Mutating a minibinder against a MerR family regulator

The target is a MerR family transcriptional regulator protein from Flavobacteriaceae.

Target sequence: MKKEDLIPAEEICSRYKVERQFVSSLSESGILEIVIIEETEYVHCDHLADFEKMMRLHRELDINLEGLEAIDHLLRQIKQLQKDNIRLKNRLGIYE

Starting binder sequence: SPPTRAELLRIFSALLIQNQRELARVRREGEPGAEIAEAQRLVRFIKHVLDKLRKYTEGQARLFVRIIQ

All structures and binding effects here are computed, not measured, and may be mistaken.

1. The first mutant changes the binder's isoleucine 68 to methionine. In helix 3, Ile68 rests against the target's Leu57 and Leu75. With methionine installed, the binder is predicted to prove equivalent, so the starting design remains the parent sequence on which mutants are built. Met68 keeps both contacts and also reaches target Ile71, suggesting that this hydrophobic patch accepts a flexible nonpolar chain as readily as a branched one.

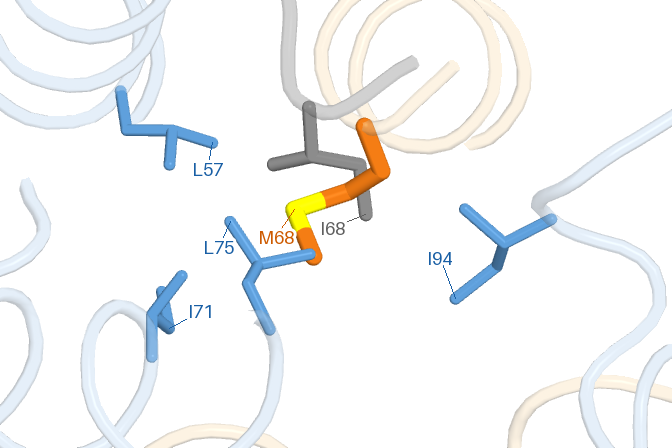
Isoleucine 68 to methionine, with the old side chain gray, the new one orange, and target Leu57, Ile71, Leu75 and Ile94 blue. The close-ups each come from a single predicted structure, whose polar contacts are dashed; the text goes by what most predictions agree on, which may be fewer bonds.

2. Next is phenylalanine 64 to glycine, also in helix 3, where the ring nestles among target Leu57, Leu61, Ile63 and Ile71. Against the target, this variant is predicted to perform far worse than the parent sequence, and Phe64 stays. The mutant cannot be placed reliably on the target. Removing the side chain probably leaves the hydrophobic cluster uncovered.

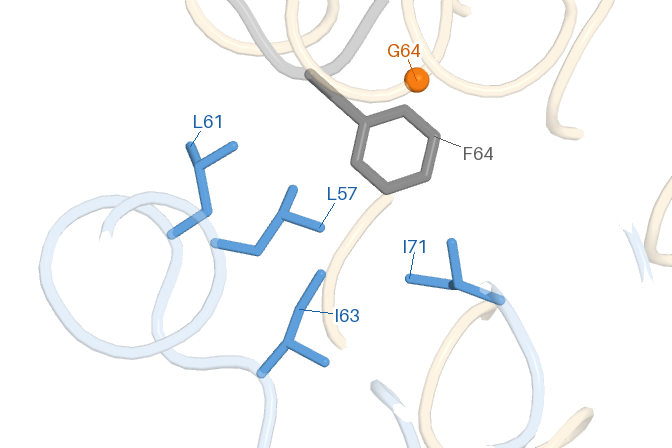
Phenylalanine 64 to glycine, overlaid on the parent's pose, with target Leu57, Leu61, Ile63 and Ile71.

3. In helix 2, valine 49 to asparagine replaces a residue lying against target Gly67 and Ile71. Introducing asparagine is expected to lower binding, so valine is kept. The bound arrangement is uncertain, but an amide probably pays to shed its water here and finds no hydrogen-bonding partner in return.

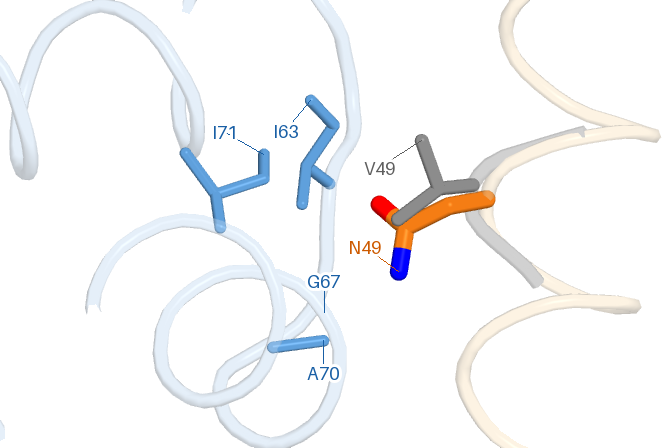
Valine 49 to asparagine, overlaid on the parent's pose, with target Ile63, Gly67, Ala70 and Ile71.

4. Isoleucine 68 to histidine returns to the position touching target Leu57 and Leu75. Relative to the parent sequence, this mutant is predicted to bind far worse and is dropped. No dependable model of the complex emerges. Since methionine is tolerated, the likely difficulty is histidine's polar, rigid ring among the leucines.

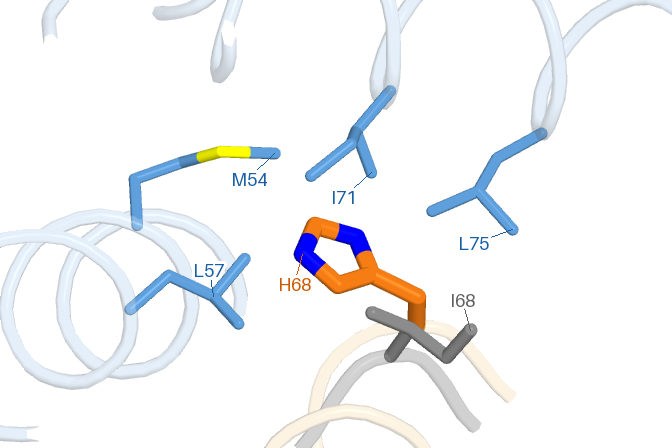
Isoleucine 68 to histidine, overlaid on the parent's pose, with target Met54, Leu57, Ile71 and Leu75.

5. Phenylalanine 64 to isoleucine exchanges the ring that contacts target Leu57, Leu61, Ile63 and Ile71 for a branched chain. Within the binder, this change sharply decreases predicted affinity, and the parent sequence stands. The binding mode is unresolved. Hydrophobicity alone seems insufficient: isoleucine is shorter and branches near the backbone, so it may lack the necessary reach or shape.

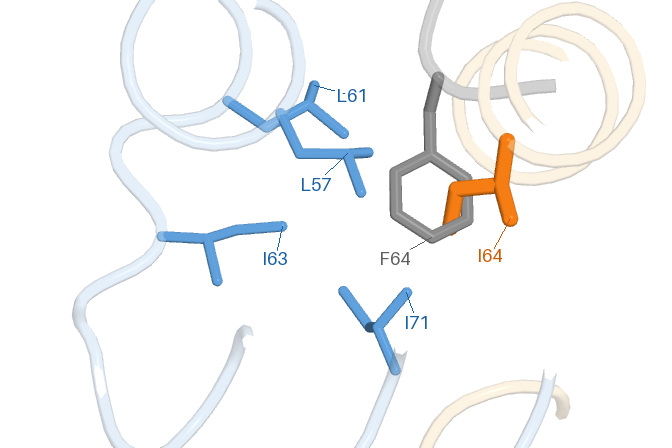
Phenylalanine 64 to isoleucine, beside target Leu57, Leu61, Ile63 and Ile71.

6. This mutant combines leucine 63 to arginine with phenylalanine 64 to tyrosine. In helix 3, Leu63 leans on target Glu60 and Leu61, beside the hydrophobic cluster that Phe64 occupies. After both mutations, the computed affinity is much lower, and neither is kept. The mutant has no trustworthy placement. Both changes bring polar groups to a largely nonpolar surface, a plausible cost, but their effects cannot be separated.

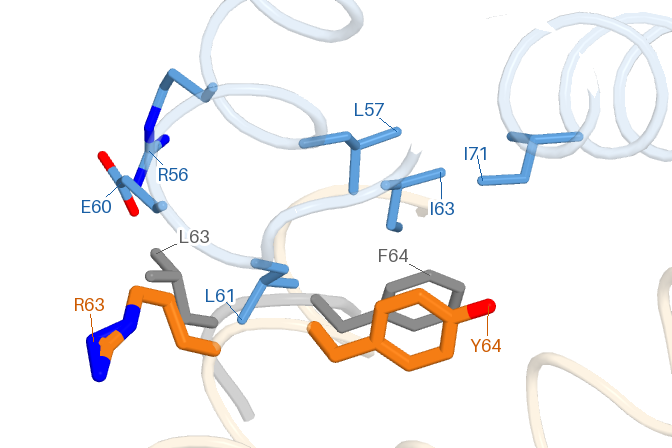
Leucine 63 to arginine and phenylalanine 64 to tyrosine, with target Arg56, Leu57, Glu60, Leu61, Ile63 and Ile71.

7. Isoleucine 46 to threonine alters a helix 2 residue with no consistent target contact. With threonine installed, the binder is predicted to prove superior, and it becomes the parent sequence. Thr46 only grazes target Ala70. A smaller side chain may let the helix settle more comfortably, though so faint a contact does not explain the gain.

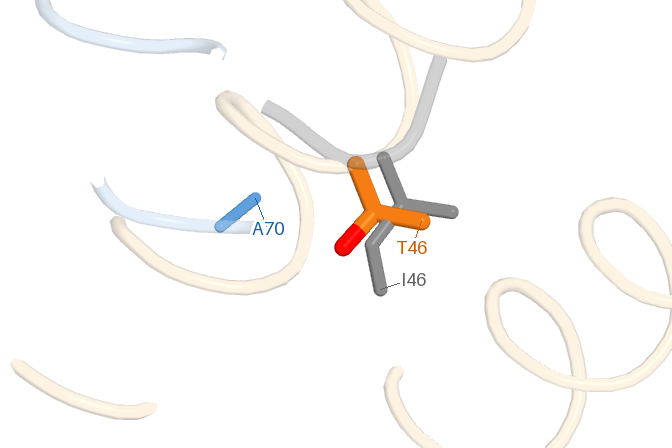
Isoleucine 46 to threonine, near target Ala70.

8. Glutamate 38 to arginine comes together with glutamine 69 to tryptophan. The binder's Glu38, in helix 2, makes no lasting contact, while its terminal Gln69 brushes target Lys53. Against the target, this variant is predicted to outperform the parent sequence, and both mutations carry forward. The binder shifts position, with Arg38 just reaching target His73 and Trp69 skimming target Ile78. The charge reversal may suit nearby target glutamates, or the indole may favor the nonpolar surface, but neither mutation can be credited alone.

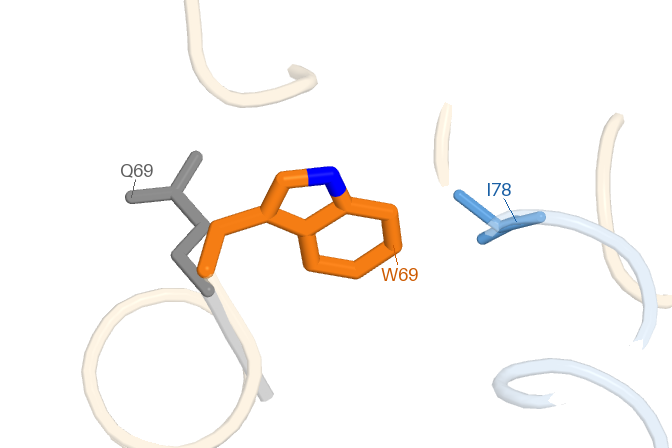
Glutamine 69 to tryptophan, near target Ile78.

9. Isoleucine 67 to aspartate changes a helix 3 residue seated against target Lys53, Arg56 and Leu57. Introducing aspartate is expected to lower binding, so Ile67 stays. Asp67 still touches Lys53 and Leu57 and forms a salt bridge with Arg56, but the binder moves. Its helix 1 picks up target Gln77 and Ile78, while its Phe12, Phe45 and Val49 lose target Leu74, Glu66 and Gly67, respectively. The new charge pair apparently fails to repay the disturbed packing.

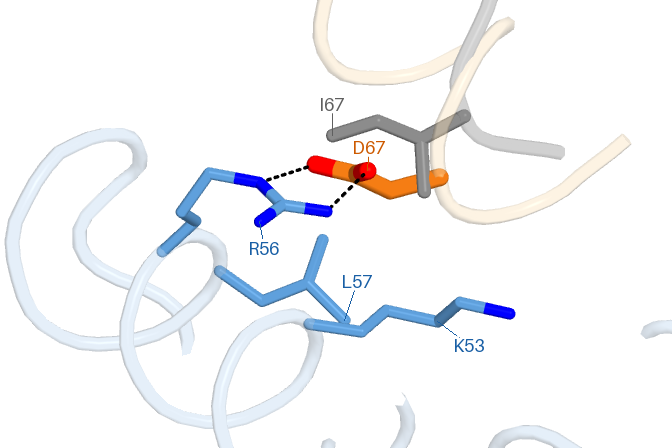
Isoleucine 67 to aspartate, with the parent overlaid on the new pose beside target Lys53, Arg56 and Leu57.

10. Phenylalanine 45 to glycine removes a helix 2 ring lying against target Glu66 and Glu69. Relative to the parent sequence, this mutant is predicted to bind far better, and it takes over as parent. Gly45 lightly touches target Glu66, Gly67 and Ala70. The binder's Arg41 now meets target Glu66, Leu42 meets target Glu69, and Gln18 hydrogen-bonds to target Gln77. In exchange, Leu15 loses target Leu74, Phe64 loses target Ile63, and Lys52 loses its hydrogen bond to the backbone of target Asp62. The bulky ring probably acts as a wedge, holding its neighbors away from this acidic surface.

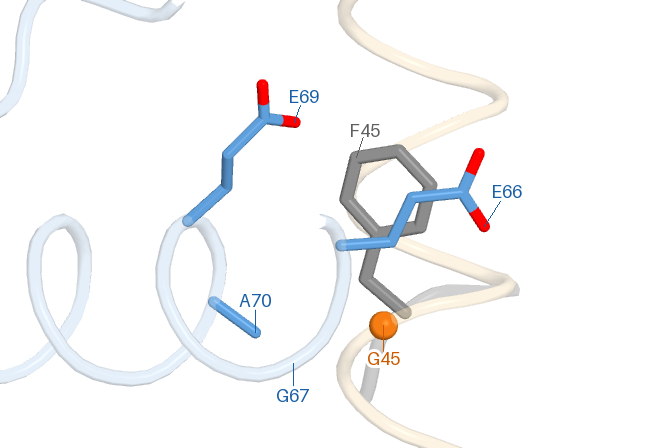
Phenylalanine 45 to glycine, facing target Glu66, Gly67, Glu69 and Ala70.

11. Asparagine 19 to histidine is paired with aspartate 51 to serine. Asn19, in helix 1, grazes target His73, and Asp51, in helix 2, has no regular partner on the target. Within the binder, these changes do not appreciably alter predicted affinity, and neither is adopted. His19 rests on His73, while Ser51 stays uninvolved. The binder's Leu15 regains target Leu74 as Gln18 loses its bond to target Gln77, so gains and losses may cancel.

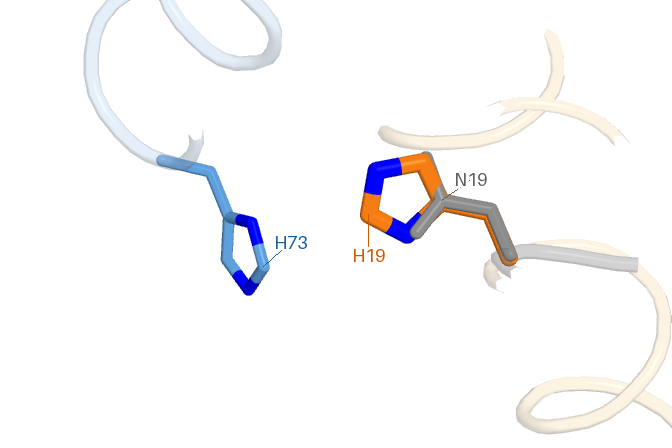
Asparagine 19 to histidine, beside target His73.

12. Arginine 38 to glutamine replaces the helix 2 residue that just reaches target His73. After this mutation, the modelled affinity is about the same, and Arg38 remains. Gln38 makes no persistent contact, suggesting that neither the positive charge nor the touch on His73 matters much in this parent sequence.

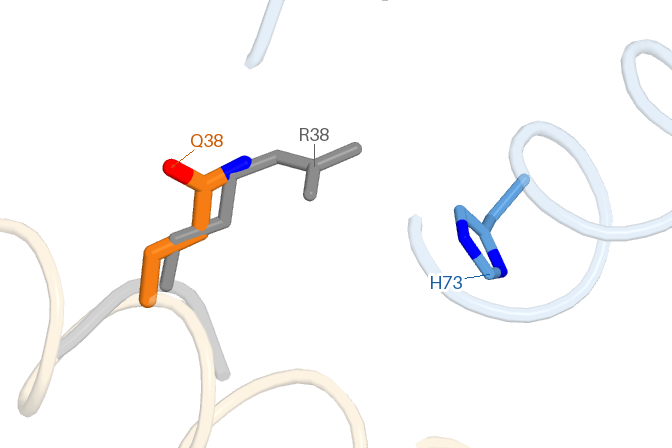
Arginine 38 to glutamine, near target His73.

13. Arginine 41 to threonine and arginine 44 to lysine both fall in helix 2. Arg41 lies across target Glu66 and Glu69, forming a salt bridge with the latter, while Arg44 forms one with Glu66. With both mutations installed, the binder is predicted to prove equivalent, so the arginines stay. Thr41 and Lys44 preserve the packing without the bridges. The binder's Arg38 now pairs with target Glu69, which may compensate.

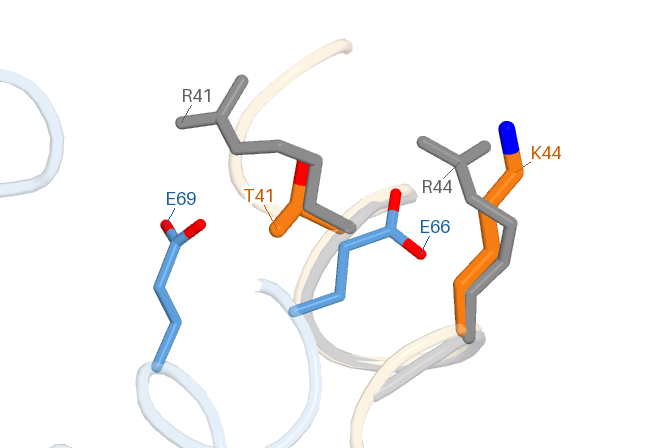
Arginine 41 to threonine and arginine 44 to lysine, with target Glu66 and Glu69.

14. This mutant joins asparagine 19 to threonine with lysine 52 to glutamine. Asn19 brushes target His73, while Lys52, in helix 2, contacts target Ile63 and forms a salt bridge with target Asp62. Against the target, the variant is expected to perform on par with the parent sequence, which is retained. Thr19 has no stable contact, and the binder's Ile68 loses a backbone hydrogen bond to target Lys53. Gln52 still touches Ile63 and hydrogen-bonds to the target backbone at Leu61 and Asp62, plausibly standing in for the salt bridge.

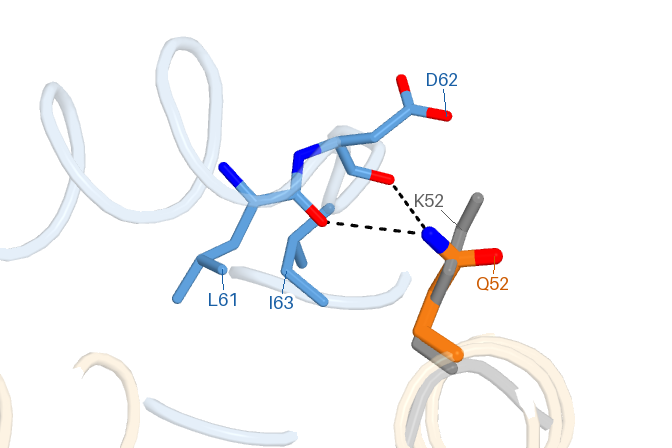
Lysine 52 to glutamine, with target Leu61, Asp62 and Ile63.

15. Histidine 48 to methionine changes a helix 2 residue facing a target loop. There, His48 touches Ile63 and Asn64 and hydrogen-bonds to the Asn64 side chain and the backbone of Asp62 and Asn64. Introducing methionine is predicted to leave binding intact, and His48 stays. Met48 keeps the packing without the hydrogen bonds. Those bonds may add little overall, since water competes for the same groups.

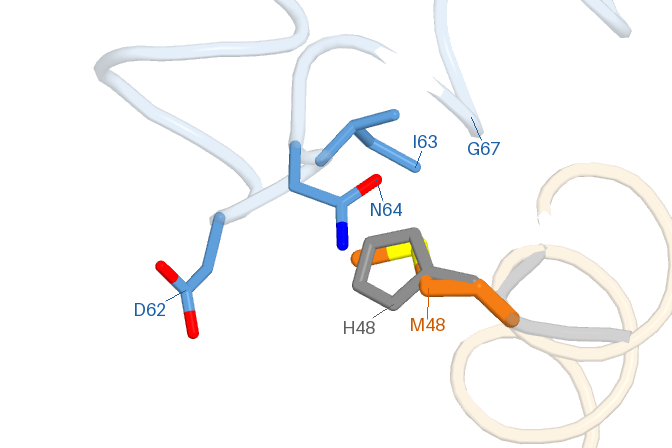
Histidine 48 to methionine, with target Asp62, Ile63, Asn64 and Gly67.

16. Phenylalanine 64 to methionine replaces the helix 3 ring, which now contacts target Leu57, Leu61 and Ile71. Relative to the parent sequence, this mutant is predicted to bind about the same, and Phe64 is kept. Met64 holds only Leu61, so the contacts alone do not explain the tolerance. Its long, unbranched chain may adapt where isoleucine cannot, although the isoleucine mutant comes from a different parent sequence.

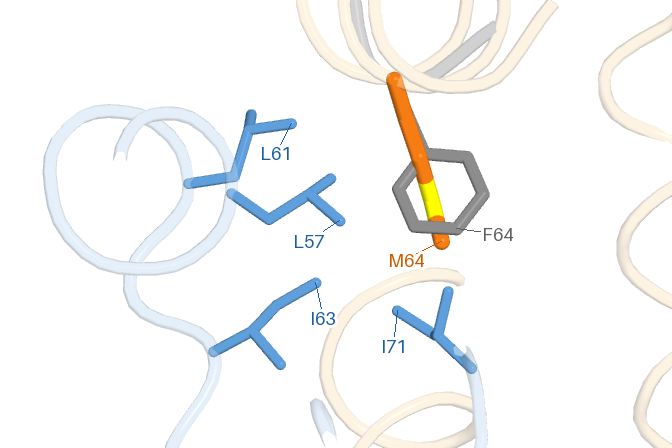
Phenylalanine 64 to methionine, among target Leu57, Leu61, Ile63 and Ile71.

17. Histidine 48 to asparagine revisits the residue that lies against and hydrogen-bonds to the target loop from Asp62 to Asn64. After this mutation, the predicted affinity is essentially the same, and the parent sequence stands. Asn48 makes only glancing contact with Asn64. Together with the methionine result, this suggests that position 48 contributes less than its contacts imply.

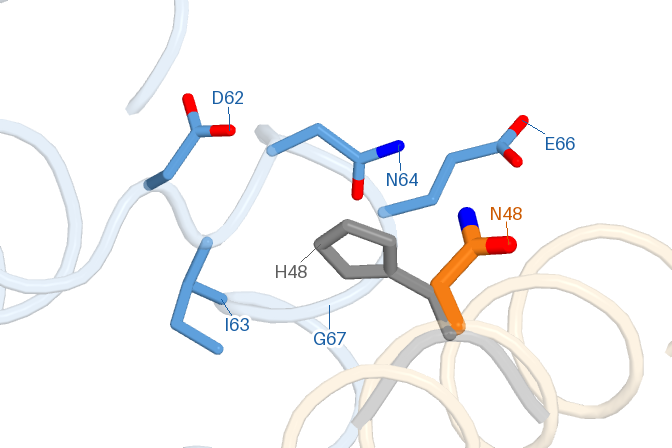
Histidine 48 to asparagine, with target Asp62, Ile63, Asn64, Glu66 and Gly67.

The best design overall carries glutamate 38 to arginine, phenylalanine 45 to glycine, isoleucine 46 to threonine and glutamine 69 to tryptophan. It is predicted to bind far better than the start, through a confidently modelled interface.

Final binder sequence: SPPTRAELLRIFSALLIQNQRELARVRREGEPGAEIARAQRLVRGTKHVLDKLRKYTEGQARLFVRIIW

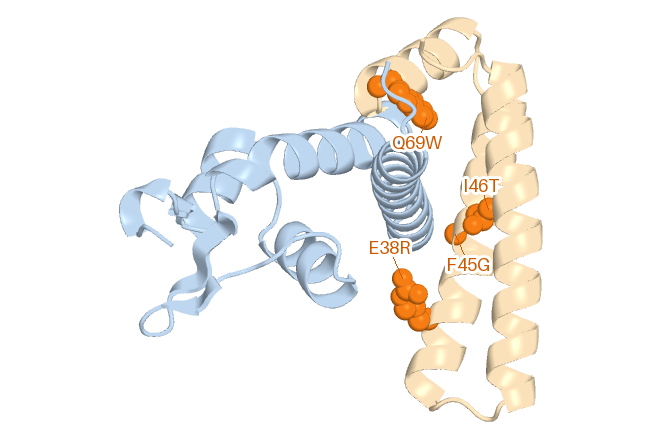
The final complex, with the target pale blue, the binder pale orange and side chains that differ from the start as orange spheres.

The predictions favor a binder that covers the target's Leu57, Leu61, Ile71 and Leu74 with nonpolar side chains, here supplied by Ile11, Phe12, Val49, Leu63, Phe64, Ile67 and Ile68. They favor phenylalanine or methionine at binder position 64 and isoleucine or methionine at 68. They disfavor glycine or isoleucine at 64, Arg63 combined with Tyr64, and the polar replacements Asn49, Asp67 and His68, even where a salt bridge results.

Along binder helix 2, the predictions favor less bulk opposite the target's Glu66 to Ala70: above all glycine over phenylalanine at 45, and also threonine over isoleucine at 46. Arg38 and Trp69 are favored when introduced together, though glutamine serves equally at 38. The binder's Arg41, Arg44, His48 and Lys52 complement the target's acidic residues and loop, yet each tolerates the replacements tried. Above any particular polar bond, this target appears to want well-fitted hydrophobic packing and room for helix 2 to approach.